Mutations in a nanobody modelled against an Orobanchaceae protein

The target was a 3-N-acetylglucosaminyltransferase family protein from Orobanchaceae, possibly a single domain of it. The site comprised strand and loop residues from the target's C-terminal end, two central segments and a short stretch nearer the N-terminus. The binder was a 121-residue nanobody (VHH), numbered sequentially, as was the target. All structures and binding outcomes reported here were computed, not measured.

Target sequence: MISMGQETSRTLCFIALFCFLNQGLCWAQTSLCSAKTFKIEEVETGKSEWKVDITNTCVCTSLELKLSCPDFNPLVKIDPSIISKYDDTHCLVNDGNPLHGGETFSFTYVGGFANFTLFDFWVACS

Starting nanobody: QVQLQESGGGLVQAGGSLRLSCAASGRTSSIFAMGWFRQAPGTEREFVAAIRVDRGRAYYADSVKGRFTISIDKAKNTVYLQMNSLKPEDTAVYYCAAITRNEYGPEEDYWGQGTQVTVSS

Folding the sequences together gives this model.
Amino acid sequence: MISMGQETSRTLCFIALFCFLNQGLCWAQTSLCSAKTFKIEEVETGKSEWKVDITNTCVCTSLELKLSCPDFNPLVKIDPSIISKYDDTHCLVNDGNPLHGGETFSFTYVGGFANFTLFDFWVACS
Amino acid sequence: QVQLQESGGGLVQAGGSLRLSCAASGRTSSIFAMGWFRQAPGTEREFVAAIRVDRGRAYYADSVKGRFTISIDKAKNTVYLQMNSLKPEDTAVYYCAAITRNEYGPEEDYWGQGTQVTVSS
């Protein structure tokens, strides 16, 4: 339970309802989606073949998901709508299309280990 | 600092069309994207569509692709949602959202009061 300053109440239901009605808690919840709420796994599935799984563990829908990808140089061309390098060090995932909360976007590539990390995204969350 | 006003909701028969509008006012220069969400009774608010203000790039939930079109009039700071081929499951309160981003601050979201869309079978 979160008290609004001096009124320390252990009754989370009352404080949450008040903040929810006054929309204060909604602001705090939208700030909770960050790079750390995305899970990126790369697994070698064959000789120089990799599967990448990107999971949005936040409840909010993310848009224009971007990765840091300076070492991403695939040997076989990939459909740009799946992943595309838009400058020397950054990639756009799934053409920027939504990745909803709890969803995983997956793709494969041929080449060296890319070591993707999350760079940027945006959300709208009530 | 940003106020949003939705309009255009109403009652329509299945297969029909509606056009929603959302006008933004106040400190609109920081808006980088606008969009629509909806909430039906007993459900959580879900993403419908969003559009970038700068280039007009649009995004849609799979459930509305091909039926709904989001567009923006930058001069009026107004976003539109053209809803065609409406189904009873599109019945909801539709909320407009504006997303602001500044170079050094956190992303902030602003919401309208909502407009009811009811699609009868």
């Amino acid at each position: 339970m979160i008290s609004m300053g001096q009124e320390t109440s252990r009754t989370l239901c009352f404080i949450a309802l008040f903040c929810f009605l006054n929309q204060g808690l909604c602001w705090a919840q939208t700030s909770l989606c960050s790079a750390k709420t995305f899970k990126i796994e790369e697994v070698e599935t064959g000789k120089s073949e990799w599967k990448v799984d990107i999971t949005n563990t936040c409840v909010c829908t993310s848009l224009e998901l971007k990765l840091s990808c300076p070492d991403f140089n695939p040997l076989v061309k990939i459909d740009p709508s799946i992943i595309s390098k838009y400058d020397d060090t950054h990639c756009l995932v799934n053409d920027g299309n939504p990745l909803h909360g709890g969803e995983t976007f997956s793709f494969t590539y041929v080449g060296g280990f890319a070591n993707f990390t999350l760079f940027d995204f945006w959300v709208a969350c009530s | 600092q940003v106020q949003l006003q939705e309009s255009g909701g109403g009652l329509v028969q299945a297969g029909g069309s509606l056009r929603l509008s959302c006008a933004a006012s106040g400190r609109t220069s920081s808006i980088f994207a606008m969009g629509w969400f909806r909430q039906a009774p007993g459900t959580e608010r879900e993403f419908v569509a969003a559009i970038r203000v700068d280039r007009g790039r649009a995004y849609y939930a799979d459930s509305v692709k091909g039926r709904f079109t989001i567009s923006i009039d930058k001069a009026k700071n107004t976003v539109y949602l053209q809803m065609n081929s409406l189904k009873p499951e599109d019945t909801a309160v539709y909320y407009c959202a504006a997303i602001t981003r500044n170079e050094y601050g956190p992303e902030e979201d602003y919401w309208g009061q909502g407009t009811q869309v009811t699609v009868s079978s």

The first variant carried D109→E in CDR3, where the aspartate hydrogen-bonded to the backbone of target C125. The mutation was predicted to be harmful. The variant could not be placed reliably on the target, leaving it unclear why the longer acid fared worse.

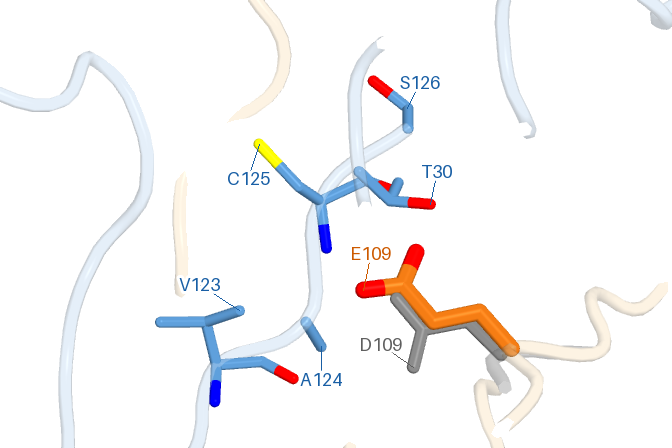
D109→E overlaid on the earlier pose near target V123, A124 and C125, with the old side chain gray, the new one orange and target residues blue. The close-ups each come from a single predicted structure, whose polar contacts are dashed; a bond that most other predictions lack is treated as absent in the text.

E107→Q changed a CDR3 glutamate that only grazed target F121, W122 and V123. This variant was predicted to bind better and became the current lead. The pose shifted, Q107 hydrogen-bonded to the target's V123 backbone, and binder Y104 gained contact with target F119 and D120. Unlike a carboxylate, an amide can donate a hydrogen bond and is neutral, which may suit this strand.

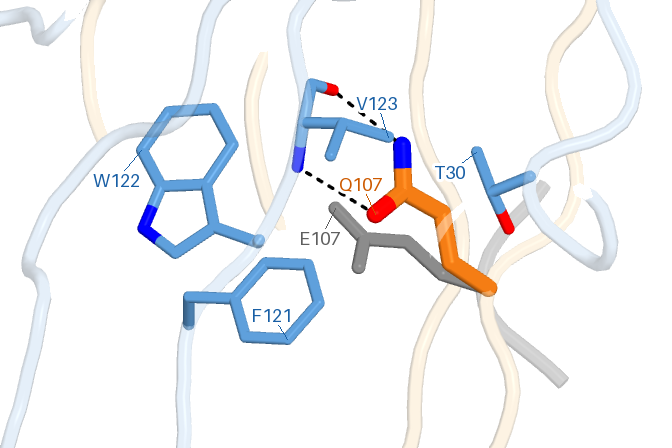
E107→Q with target F121, W122 and V123.

In CDR2, R52 formed a salt bridge with target E64 and lay against W122. The mutation R52→Y was predicted to be highly damaging. No dependable pose emerged, but tyrosine cannot supply the positive charge, and its rigid ring may fit poorly where the flexible arginine lay.

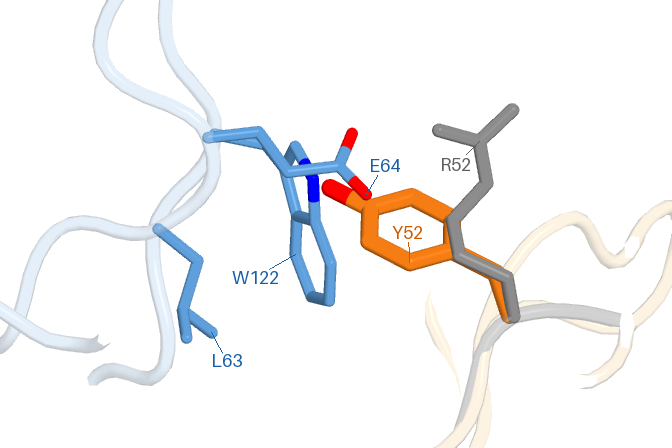
R52→Y overlaid on the earlier pose, with target L63, E64 and W122.

D109→Q was tested next. In the current lead, the aspartate made only marginal contact with target A28, Q29, T30 and C125. The mutation was predicted to be advantageous and was carried forward. Q109 rested against C125 and hydrogen-bonded to its backbone, while binder F47 regained contact with target P98 and H100, and binder I99 with A124. Since the similarly sized glutamate had fared worse in the starting design, the neutral amide probably mattered more than added length.

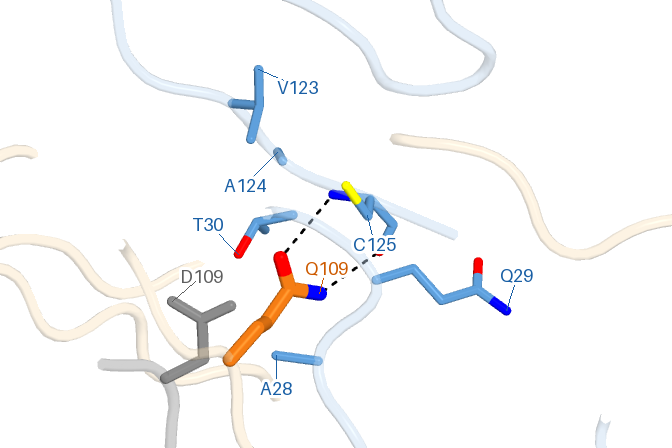
D109→Q with target A28, Q29, T30 and C125.

Y59→T shortened a CDR2 residue that touched target L63, E64, G96, N97, P98 and W122 and hydrogen-bonded to E64. The variant was predicted to bind far worse. In a shifted pose, threonine reached only L63, N97 and P98, and binder R57 formed a salt bridge with E64. That pairing apparently could not replace the ring's broad coverage and its hydroxyl's hydrogen bond.

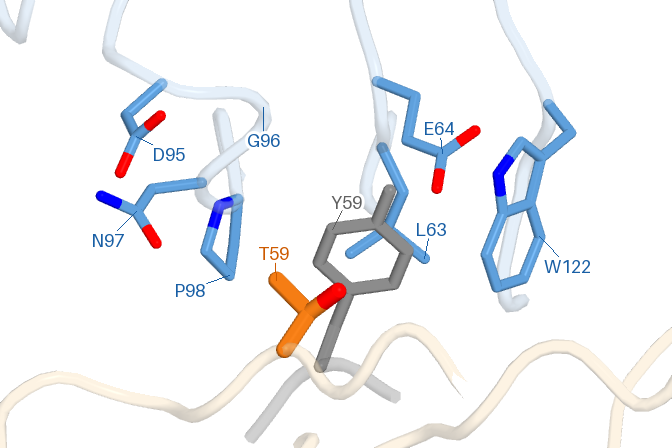
Y59→T with target L63, E64, P98 and W122.

Another variant combined Y59→T, at that same broad contact, with F32→Y in CDR1, where phenylalanine lay against target W122. Together they were predicted to be very harmful. The binder's placement was uncertain. Y59→T alone had caused a large loss, so the part played by F32→Y could not be judged.

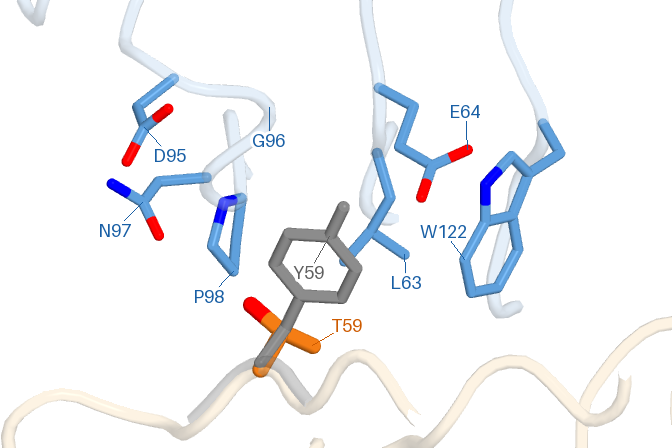
Y59→T from the double mutant, overlaid on the earlier pose with target L63, E64, P98 and W122.

On its own, F32→Y added a hydroxyl to the ring touching target W122. This variant was predicted to bind worse. Tyrosine kept the W122 contact, but a hydrogen bond between the backbone of binder R45 and target S126 disappeared. The local contacts did not explain the decline.

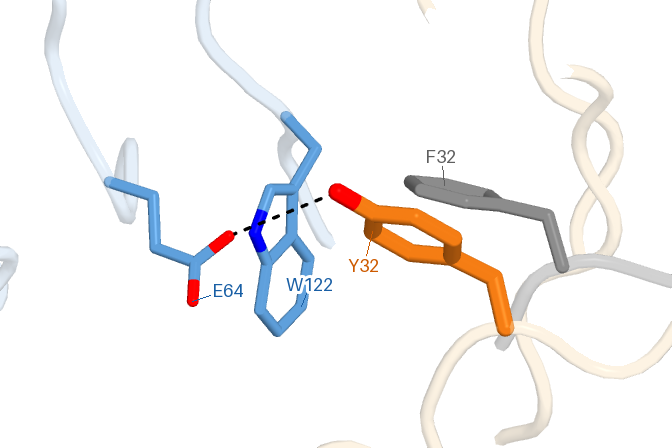
F32→Y with target E64 and W122.

Y110→L altered a CDR3 residue with no consistent target contact. It was predicted to be harmless, with essentially no change, and was not retained. Leucine did not engage the target either, suggesting that this side chain contributed little to the interface.

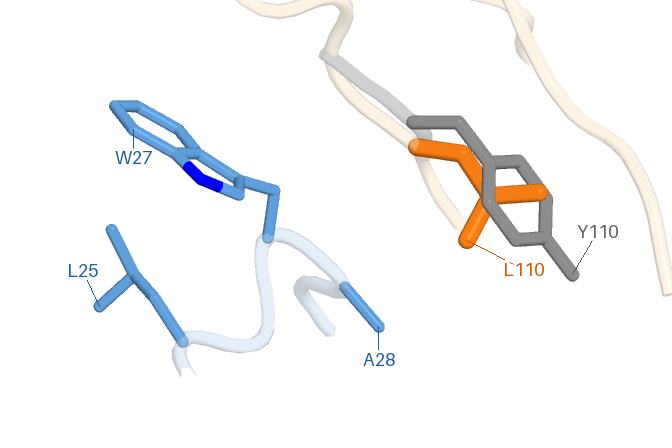
Y110→L with target L25, W27 and A28.

A33, in CDR1, set its methyl group against target W122. A33→E was predicted to be severely damaging. The model gave no trustworthy pose; a larger, charged side chain would probably be hard to accommodate against the tryptophan ring.

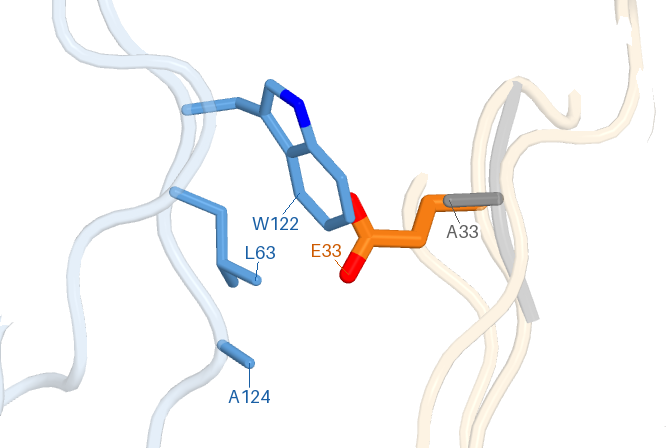
A33→E overlaid on the earlier pose, with target L63, W122 and A124.

Y59→V placed a small hydrophobic residue where tyrosine spanned target L63, E64, G96 to P98 and W122. Binding was predicted to be much worse. Valine touched only L63, and although binder R57 again paired with E64, the hydrogen bond from binder R45 to target S126 was lost. Hydrophobicity without the tyrosine's reach appeared insufficient.

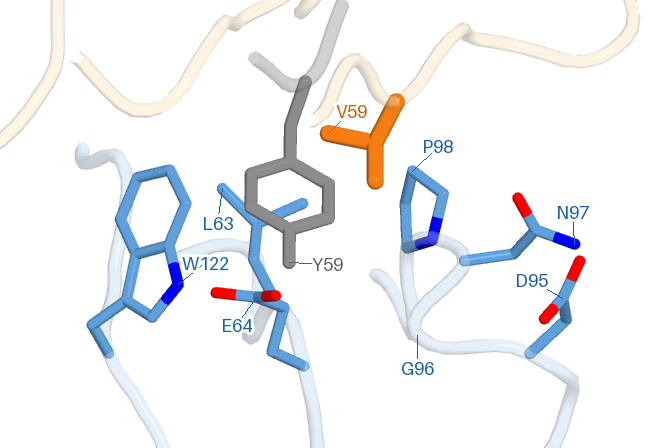
Y59→V with target L63, E64, P98 and W122.

I99→K replaced a CDR3 isoleucine that contacted target W122 and A124. The mutation was predicted to be strongly harmful. The pose moved, and lysine retained only W122. In the binder's framework, F37 lost target S126, and F47 lost P98 and H100. A charge in this nonpolar patch probably disturbed the seating of the wider interface.

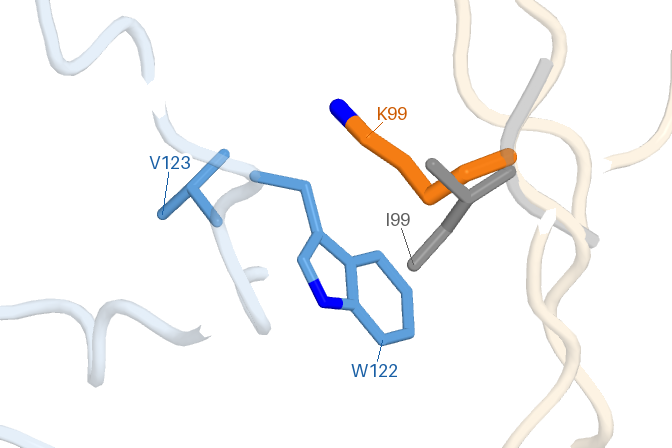
I99→K, with the old binder overlaid on the new pose, beside target W122 and V123.

R101→L removed a CDR3 arginine that formed a salt bridge with target D120 and a hydrogen bond to the F121 backbone. It was predicted to be tolerated, leaving binding about the same, and the current lead stood. Leucine made no lasting target contact. The arginine's bonds may have gained little over interactions with water.

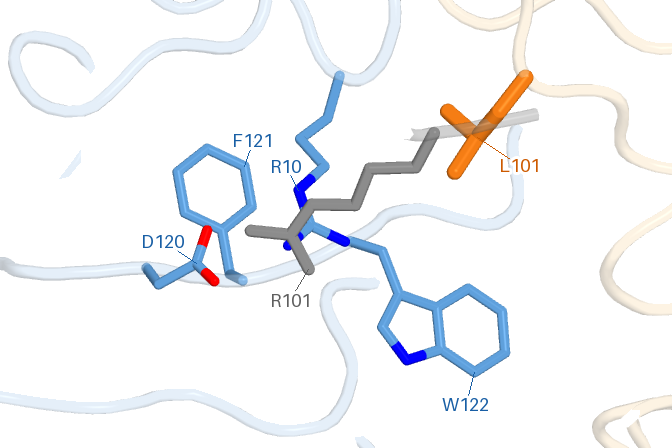
R101→L with target D120, F121 and W122.

R57→F and Y59→N were introduced together in CDR2. R57 had a salt bridge and a backbone hydrogen bond with target D95, while Y59 covered the patch from L63 and E64 to P98 and W122. The pair was predicted to bind far worse. In an altered pose, F57 touched E64, and N59 contacted L63 and P98 and hydrogen-bonded to the G96 backbone. Binder R45 lost its bond to target S126. Neither mutation was isolated, though the result resembled the other losses of Y59.

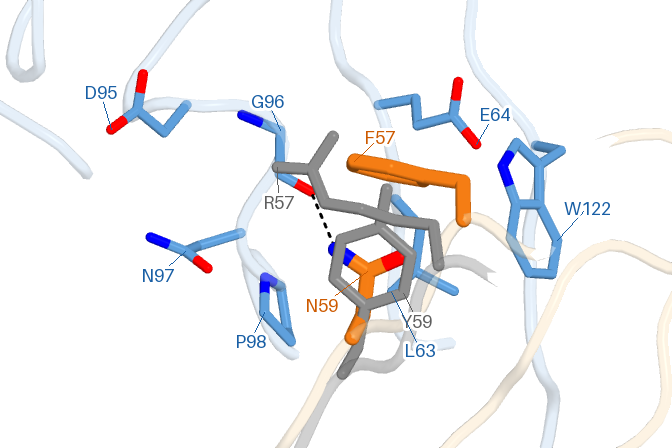
Y59→N and R57→F with target L63, E64, D95, G96 and P98.

S29→F, at a CDR1 position without stable target contact, was paired with R57→S, which removed the bonds to target D95. The combination was predicted to be helpful and became the current lead. F29 remained unengaged and S57 merely brushed target E64. Binder R55, however, gained a salt bridge with E64, despite coming near the like-charged target K66. The smaller serine may have made room for this arrangement, but neither mutation could be credited alone.

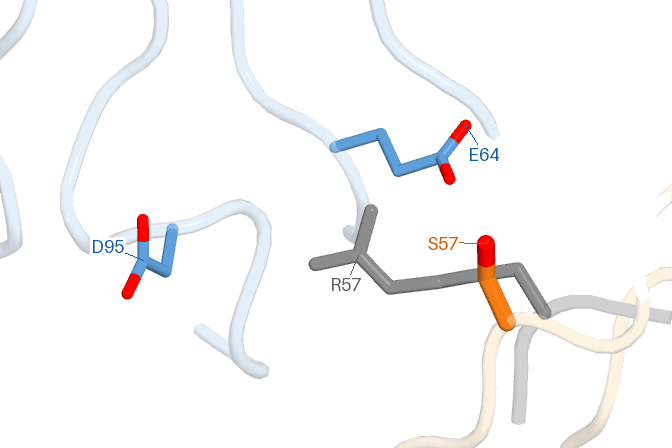
R57→S with target E64 and D95.

Y59→V was then combined with E108→Y, changing both the broadly engaged tyrosine and a CDR3 glutamate that scarcely reached target A28. This was predicted to be highly damaging. V59 touched only L63, Y108 found no stable partner, and binder F47 lost target T61. New hydrogen bonds from binder S57 to target E64 and binder K65 to target N97 did not compensate. The loss of Y59 was the likely cause, given the earlier result for valine alone.

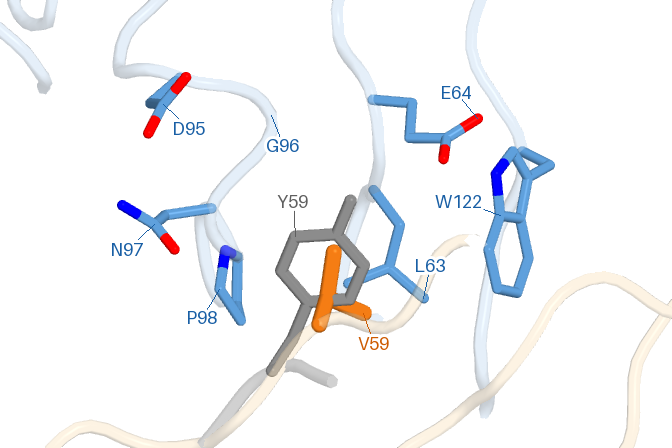
Y59→V from the double mutant, with target L63, E64, P98 and W122.

F32→Y was retested in the current lead, where phenylalanine still lay against target W122. This time it was predicted to be harmless, with no clear gain, and was not kept. Y32 preserved the contact, and binder Y104 touched target F119 and D120. The hydroxyl's effect seemed to depend on the surrounding sequence, but it helped in neither setting.

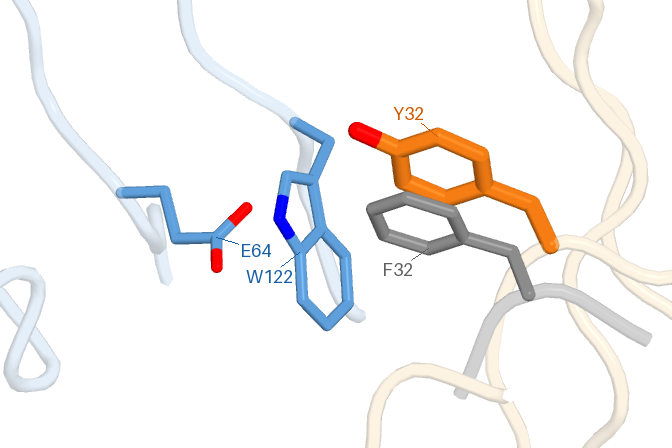
F32→Y in the later lead, with target E64 and W122.

The best design overall carried S29→F, R57→S, E107→Q and D109→Q. It was predicted to bind far better than the starting nanobody, and its interface was modelled with confidence.

Final nanobody: QVQLQESGGGLVQAGGSLRLSCAASGRTFSIFAMGWFRQAPGTEREFVAAIRVDRGSAYYADSVKGRFTISIDKAKNTVYLQMNSLKPEDTAVYYCAAITRNEYGPQEQYWGQGTQVTVSS

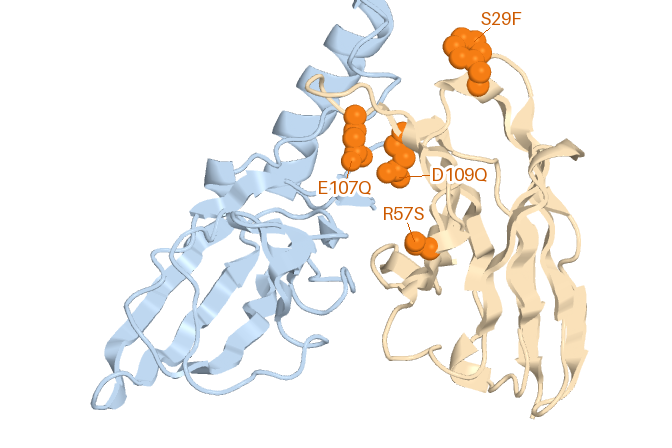
The final complex, with the target pale blue, the binder pale orange and side chains that differ from the start shown as orange spheres.

Overall, the predictions favored a largely nonpolar surface around target W122, with phenylalanine at binder position 32, a small alanine at 33 and isoleucine at 99. They favored tyrosine at 59, covering target L63, P98 and W122 while hydrogen-bonding to E64, and arginine at 52 to pair with E64. Neutral glutamines at 107 and 109 suited the backbone of target V123 and C125. Framework residues F37, R45, F47 and W111 completed the modelled interface but were not varied. Binder positions 101 and 110 accepted leucine, and the salt bridge from binder R57 to target D95 appeared dispensable. The changes to avoid, on these predictions, were smaller residues at 59, tyrosine at 52, charged residues at 33 or 99, and acids at 107 or 109.